Minibinder design against a bacterial sialate O-acetylesterase domain-containing protein

The target is a bacterial sialate O-acetylesterase domain-containing protein.

Target sequence: MLIRTPRTLLFLIALFAAATTGASEPRQNSTHLFILSGQSNMAGLDPSTSFTPTVEAAFGKENVTVVKDAMGGQPIRHWFKNWKPSQGDQPKATGDLYDRLMKKVNAETAGKEFTTVTFVWMQGERDARESHGDVYAASMKGLIEQLASDLGRDDINFVIGRLSDFDLRNAKHPHWTKVREAQVEVATGDSRGAWVDTDDLNDGTNKRGKEVKDDLHYSVSGYKTLGKRFAEKSIELIQQGTQPTAAATPDAQR

Starting binder sequence: MLKFLEEGGEKYENFSFLIKGKKKWRSAMLKVKNGKFVLIALMQNTSEISASSEEEVKKLIKEKASKLKGVDPEDLEVEKIER

Predicted structure:
């Protein structure tokens, strides 16, 4: 005698009492590595004037490690080891400045673990001068991938300084605007990327006490502002990467 | 004509515009995707837009630039940078 009973579906309304926590919750146990590198406009940036104090105020001094290594006048192929010109086989990549950077990174991070790593890059003026703008986006992506691979991570944040308004007519540096475009393309093409404006940083009193206007290098106040902007974008990326995305409802029907 | 960059089978073309103020020079970069303007990069900000003509893009650039502190809207000139 088979009795078929209709299944009554009981709807359990789970009241979730989600305490809405404020966005200001302390970031205890989160640690952050900032790797600053590039050519002359990174070499001229002293992190202690603005970058380091700003990220320390956001995350706490004990949770911040800042490492910088830069060299003026240098093309990206001295960092990116697999760099290729758009045509021919010259010039060659060296990667020697990347090795120098990584020696410093490894020495200053020994015995530490980090919740996040942010790569801050101010470079491209030499590549614009040498007419290598057509490969600059791929070179930047390749350098970021090289760093991610060597650190064993897939979550590198990066902040790129866009070249200034020094040569918007491409008169002195034939690929100035191509490199600027590549920098924004790379930064906006990745959710872990950001860029900063530098068009207002190259007027005023420079580090030698000279007044400059529309210069290749920045004023003293320009470098302080650059460091602040890099720090603010780095903080923004870190906070975006640590916030829960809108949770997708699990597929309970399967 | 700027060089097209391909990603995911879509074509991109970039333009640069010079925005002149009194002593503050800024530039905007625009990305054209499939014949429409879809991105303005200005002052560390990236805004997605939809515009169907260069005239509409120039108006949007001027509008966004006029909101910058220390910029007088009456001083703004928008000039496309030719390559």
């Amino acid at each position: 005698m088979l009795i078929r009973t209709p299944r009554t579906l009981l709807f359990l309304i789970a009241l979730f009492a989600a305490a809405t926590t404020g966005a200001s919750e302390p970031r205890q146990n989160s640690t952050h590595l900032f790797i600053l590198s590039g050519q002359s406009n990174m070499a001229g940036l002293d992190p202690s004037t603005s970058f380091t104090p700003t990220v320390e105020a956001a995350f706490g001094k004990e949770n911040v490690t800042v490492v910088k290594d830069a060299m003026g006048g240098q093309p990206i192929r001295h960092w990116f080891k697999n760099w290729k010109p758009s045509q021919g086989d010259q010039p060659k990549a060296t990667g020697d400045l990347y090795d120098r950077l990584m020696k410093k990174v490894n020495a200053e991070t020994a015995g530490k673990e980090f919740t996040t790593v942010t790569f801050v890059w101010m470079q491209g003026e030499r590549d614009a001068r040498e007419s290598h703008g057509d490969v600059y986006a791929a070179s930047m992506k390749g350098l970021i991938e090289q760093l991610a691979s060597d650190l064993g991570r897939d979550d590198i944040n990066f902040v790129i300084g866009r070249l200034s308004d020094f040569d918007l007519r491409n008169a002195k540096h034939p690929h100035w605007t191509k490199v600027r475009e590549a920098q924004v393309e790379v930064a906006t093409g990745d959710s872990r990327g950001a860029w900063v404006d530098t068009d207002d940083l190259n007027d005023g009193t420079n580090k030698r006490g000279k007044e400059v206007k529309d210069d290749l290098h920045y004023s003293v106040s320009g470098y302080k502002t650059l460091g602040k902007r890099f720090a603010e974008k780095s903080i923004e990326l870190i906070q975006q990467g640590t916030q829960p995305t809108a949770a997708a409802t699990p597929d309970a029907q399967r | 004509m700027l060089k097209f960059l391909e990603e995911g089978g879509e074509k991109y073309e970039n333009f640069s515009f010079l925005i002149k103020g009194k002593k503050k020079w800024r530039s905007a970069m625009l990305k054209v995707k499939n014949g429409k303007f879809v991105l303005i990069a200005l002052m560390q900000n990236t805004s997605e837009i939809s515009a169907s003509s260069e005239e509409e893009v120039k108006k949007l650039i001027k509008e966004k630039a006029s909101k910058l502190k220390g910029v007088d809207p009456e001083d703004l000139e928008v000039e496309k940078i030719e390559r």

All structures and outcomes here come from computational prediction, and none is measured in an assay.

The first mutant makes the edits R26A in the binder's second strand and L42M in its third. The starting design has no reliable placement on the target, so neither original residue has a known partner. Predicted binding is weaker. Removing a positive charge and swapping one hydrophobic side chain for another leaves the binder still unplaced, and the start remains the current lead.

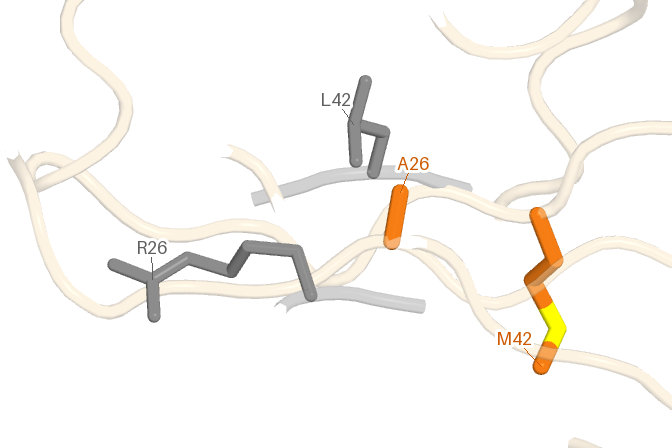
R26A and L42M with the old binder overlaid on the new pose, old side chains in gray and new in orange; target residues, blue in close-ups, are too distant to be drawn here. Only one of the repeated predictions is pictured each time, with dashes for its possible hydrogen bonds; the discussion ignores those that don't recur across predictions.

Next come K3R in the first helix and F15K in the first strand, again at positions without assignable contacts. The pair is expected to reduce affinity. One edit keeps a positive charge and the other puts a charge in place of an aromatic ring, but no dependable interface emerges to explain the loss.

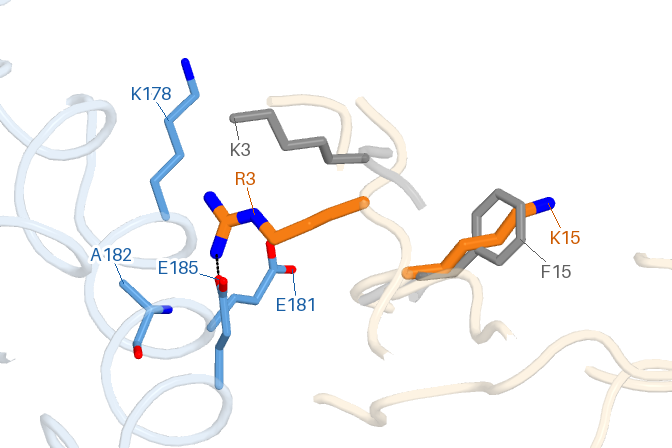
K3R and F15K near target K178, E181, A182 and E185, with the old binder overlaid on the new pose.

K3N takes the charge off the same helix position, while Q44I makes a polar loop residue hydrophobic. Neither K3 nor Q44 has an established partner. Predicted binding is weaker than for the start, and the mutant's placement is too uncertain to say why.

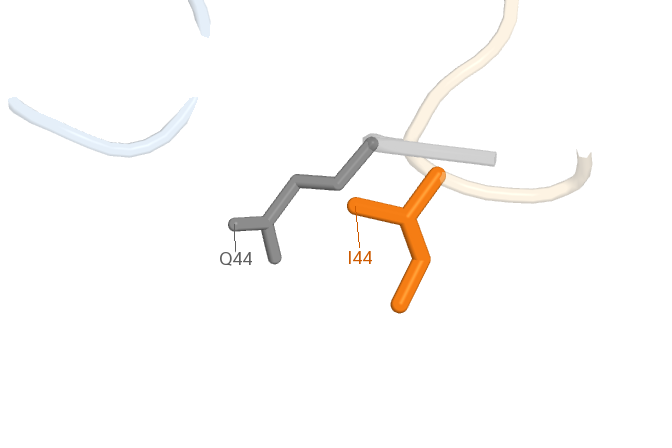
Q44I, with the old binder overlaid on the new pose and no target residue close enough to draw.

R26V and L39P alter the second and third strands, where the old residues' contacts are likewise unknown. This mutant is expected to reduce affinity, and it also lacks a settled pose. Proline has no backbone NH for strand pairing, so L39P may disturb the binder's own sheet.

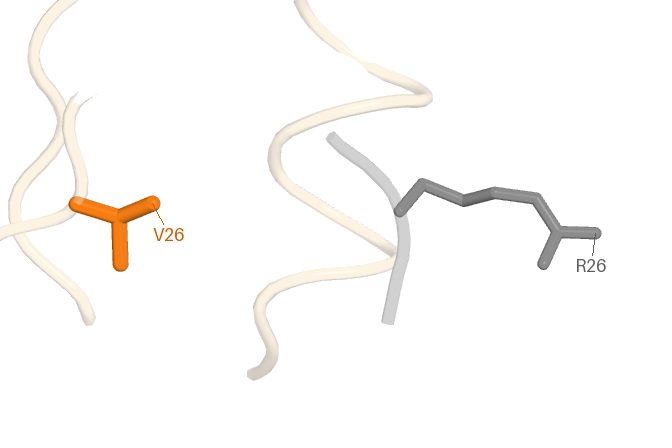
R26V, with the old binder overlaid on the new pose and no target residue within drawing range.

L42F and E79Y put aromatic rings on the third and fifth strands, replacing residues with no defined target partners. Predicted binding comes out weaker. The rings find no convincing site, so contacts offer no explanation, and the start stays the current lead.

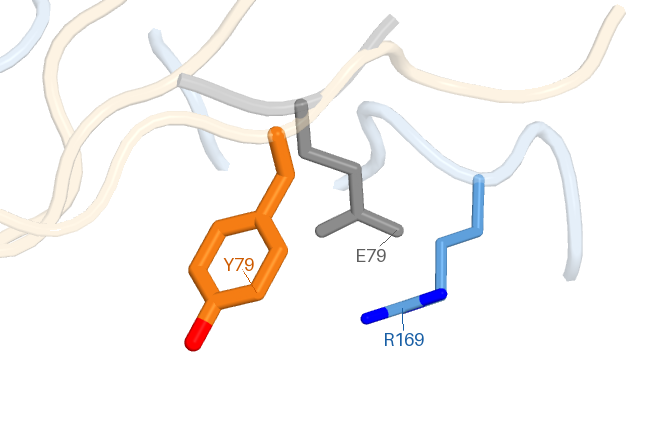
E79Y shown with target R169.

I40L changes the branching of a third-strand side chain, and N45E adds a negative charge to the fourth strand. Neither old residue has known contacts. Predicted binding is much stronger, and the mutant becomes the current lead. The binder now has a defined pose, in which E45 grazes target W195 and K233 while L40 makes no consistent contact. Attraction between E45 and K233 may help position it, or L40 may act through the fold; the two effects cannot be separated.

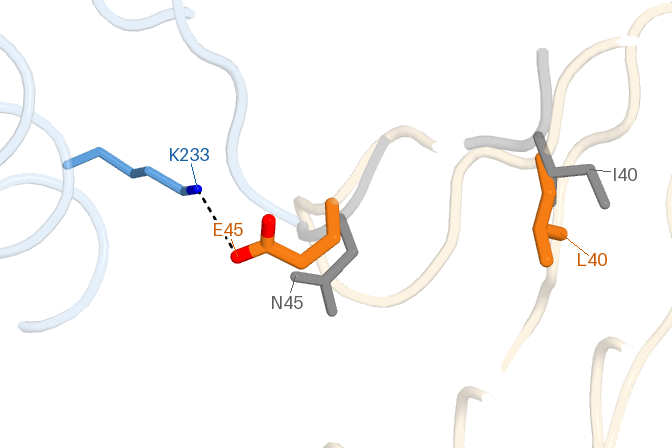
N45E and I40L shown with target K233.

L42Q makes polar a leucine that lightly touches target W195, and E45K reverses the charge beside target W195 and K233. Together they are expected to reduce affinity sharply. The defined pose disappears. A lysine facing K233 is plausibly repelled, though losing the hydrophobic side chain at 42 could matter as well.

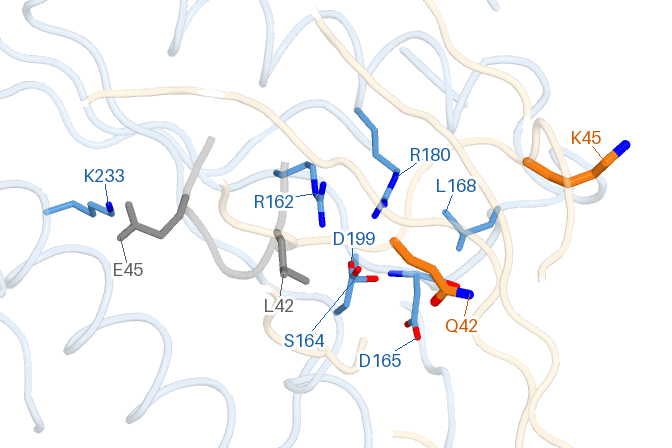
E45K and L42Q overlaid on the earlier pose, with target residues including R162, D199 and K233.

L42K puts a charge at the same position by target W195. It comes with T46V, at a fourth-strand threonine that rests against target T188 and hydrogen-bonds to W195. Predicted binding is far weaker, with no reliable pose left. Valine has threonine's shape without its hydroxyl, so a lost hydrogen bond is one likely cost and a charge at 42 another.

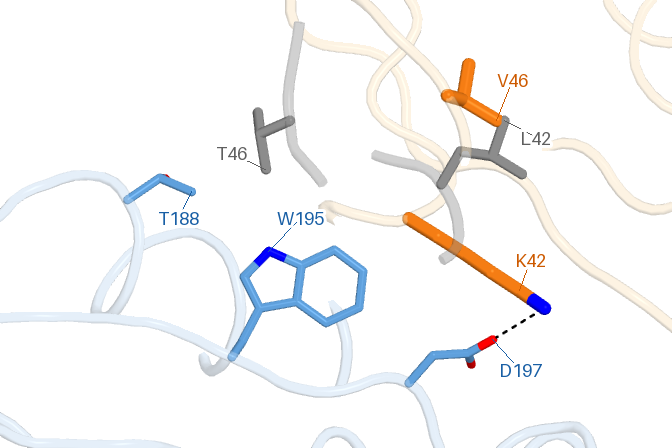
L42K and T46V with target T188, W195 and D197.

M1L changes the binder's first residue, which only brushes target K141. Q44F replaces a loop glutamine that lies against target W195, V196, D197, R229 and K233, hydrogen-bonding to the D197 backbone and, through its own backbone, to K233. A large drop in affinity is expected, and the binder loses its placement. Position 44 is the likelier cause, since a bulky ring cannot make the side-chain hydrogen bond and may crowd the site.

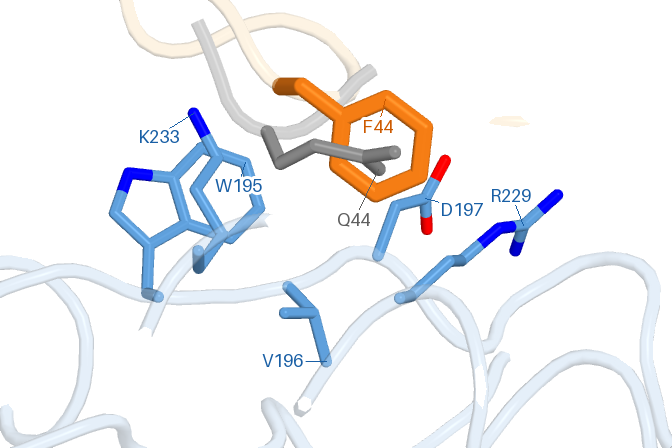
Q44F among target W195, V196, D197, R229 and K233.

M29F replaces a second-strand methionine lying on target R180, E181 and V184, and A41L enlarges a third-strand alanine set against target W195. Predicted binding is much weaker. No stable arrangement remains, perhaps because a rigid ring or a larger aliphatic group does not fit where the surfaces already meet.

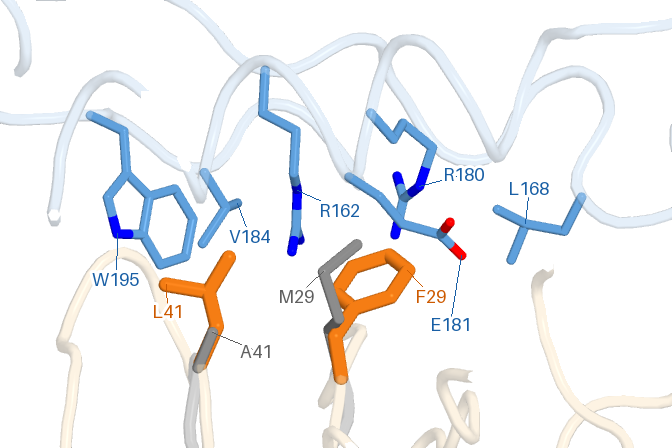
M29F and A41L overlaid on the earlier pose, with target residues including R180, E181, V184 and W195.

A41L returns at the W195 contact, now with E45Y, which replaces the glutamate at the edge of target W195 and K233. The combination is expected to reduce affinity greatly, and the pose again becomes uncertain. Both mutants carrying A41L fare alike, which suggests little room at 41, although the loss of the charge at 45 could also account for this result.

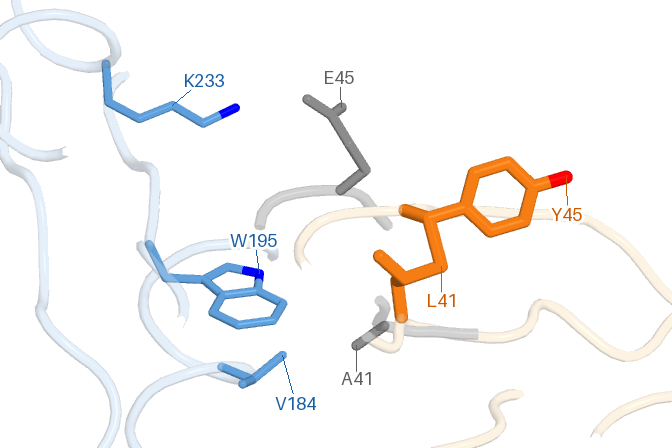
A41L and E45Y with target V184, W195 and K233.

F4Y adds a hydroxyl to a first-helix ring that sits on target E181 and A182. S27K replaces a second-strand serine hydrogen-bonded to target R180 and D199. Predicted binding is far weaker, and the binder no longer docks consistently. Although lysine could pair with D199, it may be too long for the serine's place and would bring a positive charge near R180. F4Y may share the blame.

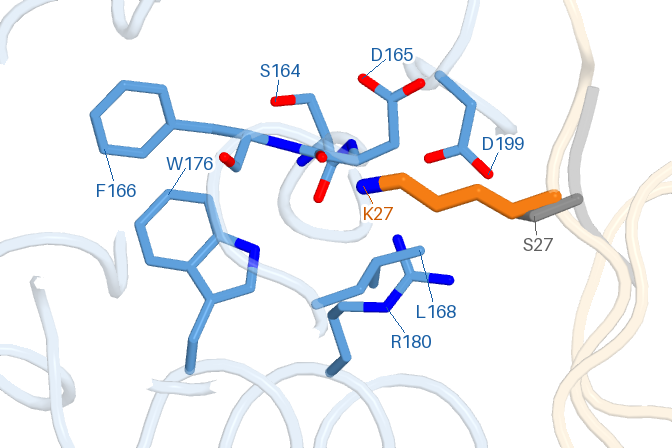
S27K overlaid on the earlier pose, with target residues including D165, R180 and D199.

Q44S shortens the loop glutamine that spans target W195, V196, D197, R229 and K233. E82S removes a charge near the binder's C terminus, where the backbone hydrogen-bonds to target R169. These edits are expected to enhance affinity greatly, and both enter the current lead. S44 keeps the hydrogen bonds to the D197 backbone and K233 but now packs only on V196. S82 has no persistent contact, while binder R26 comes to rest on target D199. A smaller polar residue at 44 may let the binder seat better, or shedding E82 may suit this largely acidic surface.

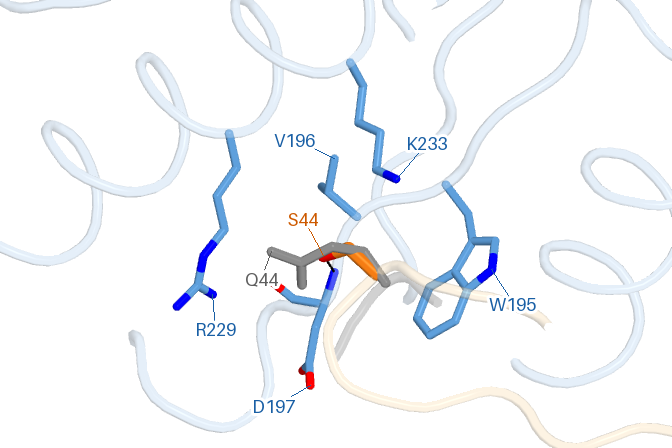
Q44S with target W195, V196, D197, R229 and K233.

N14L makes hydrophobic a first-strand residue with no regular target contact, and W25R replaces a loop tryptophan that just reaches target D165. Predicted binding is stronger, so this mutant becomes the current lead. L14 packs against target L168, and R25 lightly touches target D165 and D199. The pose shifts: binder T46 gains a hydrogen bond to target T188, the S82 backbone bonds to target R169, and binder M29 leaves target R180. The leucine pairing and a positive charge near aspartates are both plausible contributors.

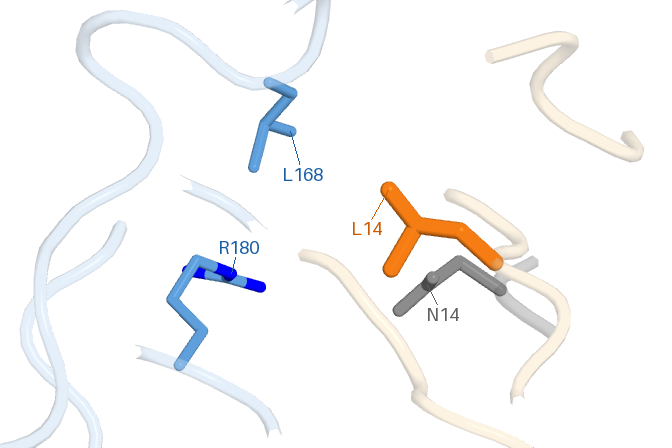
N14L with target L168 and R180.

S44N lengthens the serine that contacts target V196 and hydrogen-bonds to D197 and K233. E45H replaces a glutamate that now forms a salt bridge with target K233, while sitting near the like-charged E236. The pair is expected to reduce affinity. N44 keeps the hydrogen bonds and adds packing on D197, but H45 merely skims W195. As the pose moves, binder Y12, K24 and R26 lose packing on target E185, D200 and D199, respectively. The missing salt bridge, the extra bulk at 44, or both probably unseat the binder.

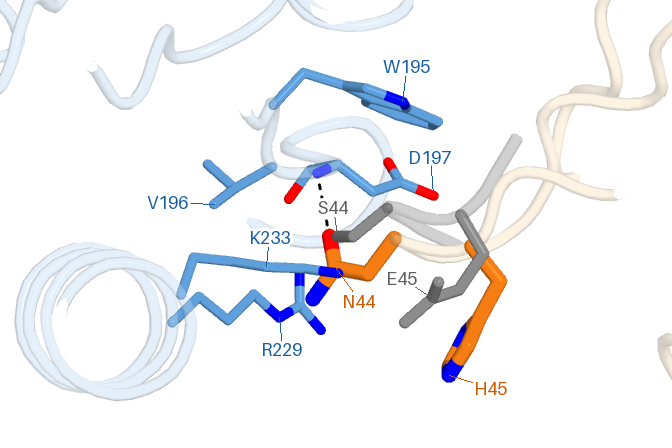
S44N and E45H with target W195, V196, D197, R229 and K233.

R26E reverses the charge of an arginine that forms salt bridges with target D197 and D200 and lies on D199 and D200, close to the positive R229. T46Y replaces the threonine hydrogen-bonded to target T188 and W195. Predicted binding is much weaker, with no trustworthy pose. Glutamate is probably repelled by the aspartate cluster, and tyrosine is probably too large to reproduce the threonine's bonds.

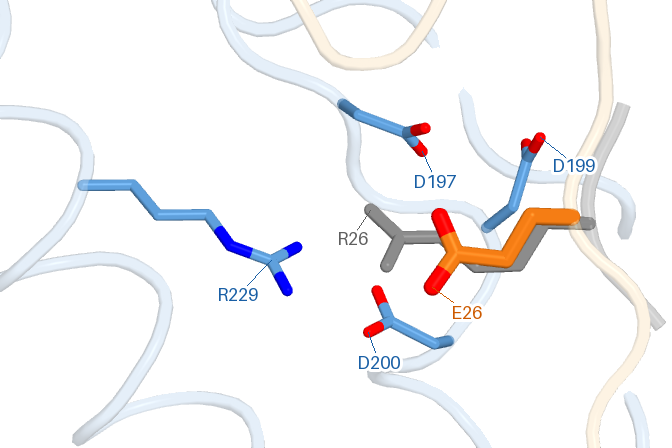
R26E overlaid on the earlier pose, with target D197, D199, D200 and R229.

K24A trims a loop lysine that forms salt bridges with target D165, D203 and D214, hydrogen-bonds to N202 and rests on D200 and D203. S82M replaces the serine whose backbone bonds to target R169. Predicted binding is essentially unchanged, and the current lead is kept. In a shifted pose, A24 retains only the D200 packing and M82 grazes R169. The contacts do not explain this tolerance; the salt bridges may be worth little, or the shift and M82 may compensate.

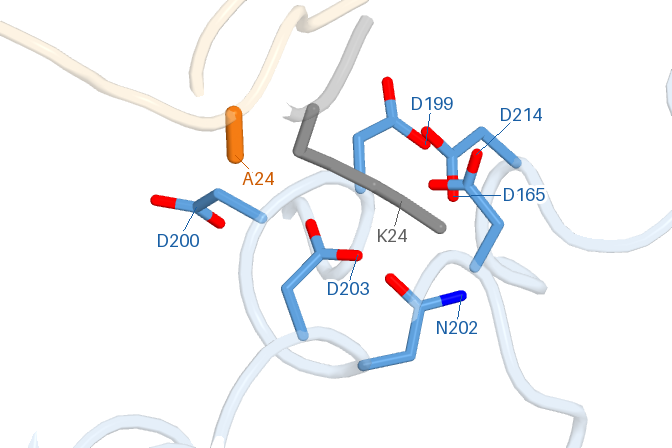
K24A with target D165, D199, D200, N202, D203 and D214.

The best design overall carries N14L, W25R, I40L, Q44S, N45E and E82S. Its interface is modelled with confidence, and its predicted binding is far stronger than that of the start.

Final binder sequence: MLKFLEEGGEKYELFSFLIKGKKKRRSAMLKVKNGKFVLLALMSETSEISASSEEEVKKLIKEKASKLKGVDPEDLEVEKISR

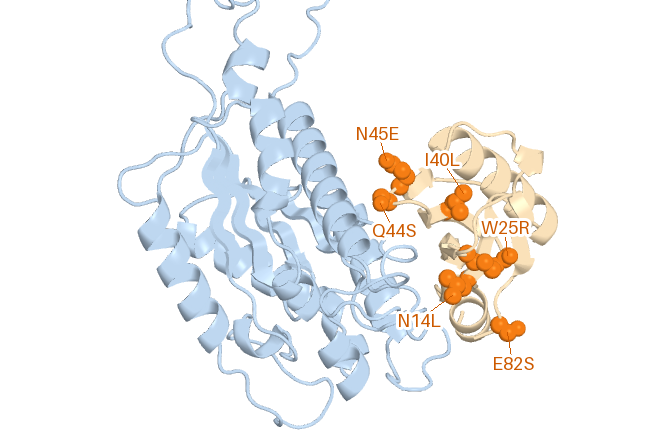
The final complex, with the target in pale blue, the binder in pale orange and side chains that differ from the start as orange spheres.

The predictions favor a close fit along the target's W195 and V196 strand and neighboring D197. On the binder, that means alanine at 41 against W195, a backbone hydrogen bond from M43 to D197, a small polar serine at 44, glutamate at 45 for K233, and threonine at 46 for T188 and W195. At the target's acidic D197, D199 and D200, they favor arginine at binder position 26 and serine at 27, which also bonds to target R180. Leucine at 14 covers target L168, and flexible methionine at 29 lies on target R162, E181 and V184. Binder Y12, K31 and R83 engage target E181 and E185 but are untested, while K24 appears replaceable despite its salt bridges.

The predictions disfavor bulk at binder positions 27, 29, 41, 44 and 46, a polar or charged residue at 42, a negative charge at 26, and loss of the negative charge at 45. Since every mutant pairs two edits, each single-position preference remains an inference.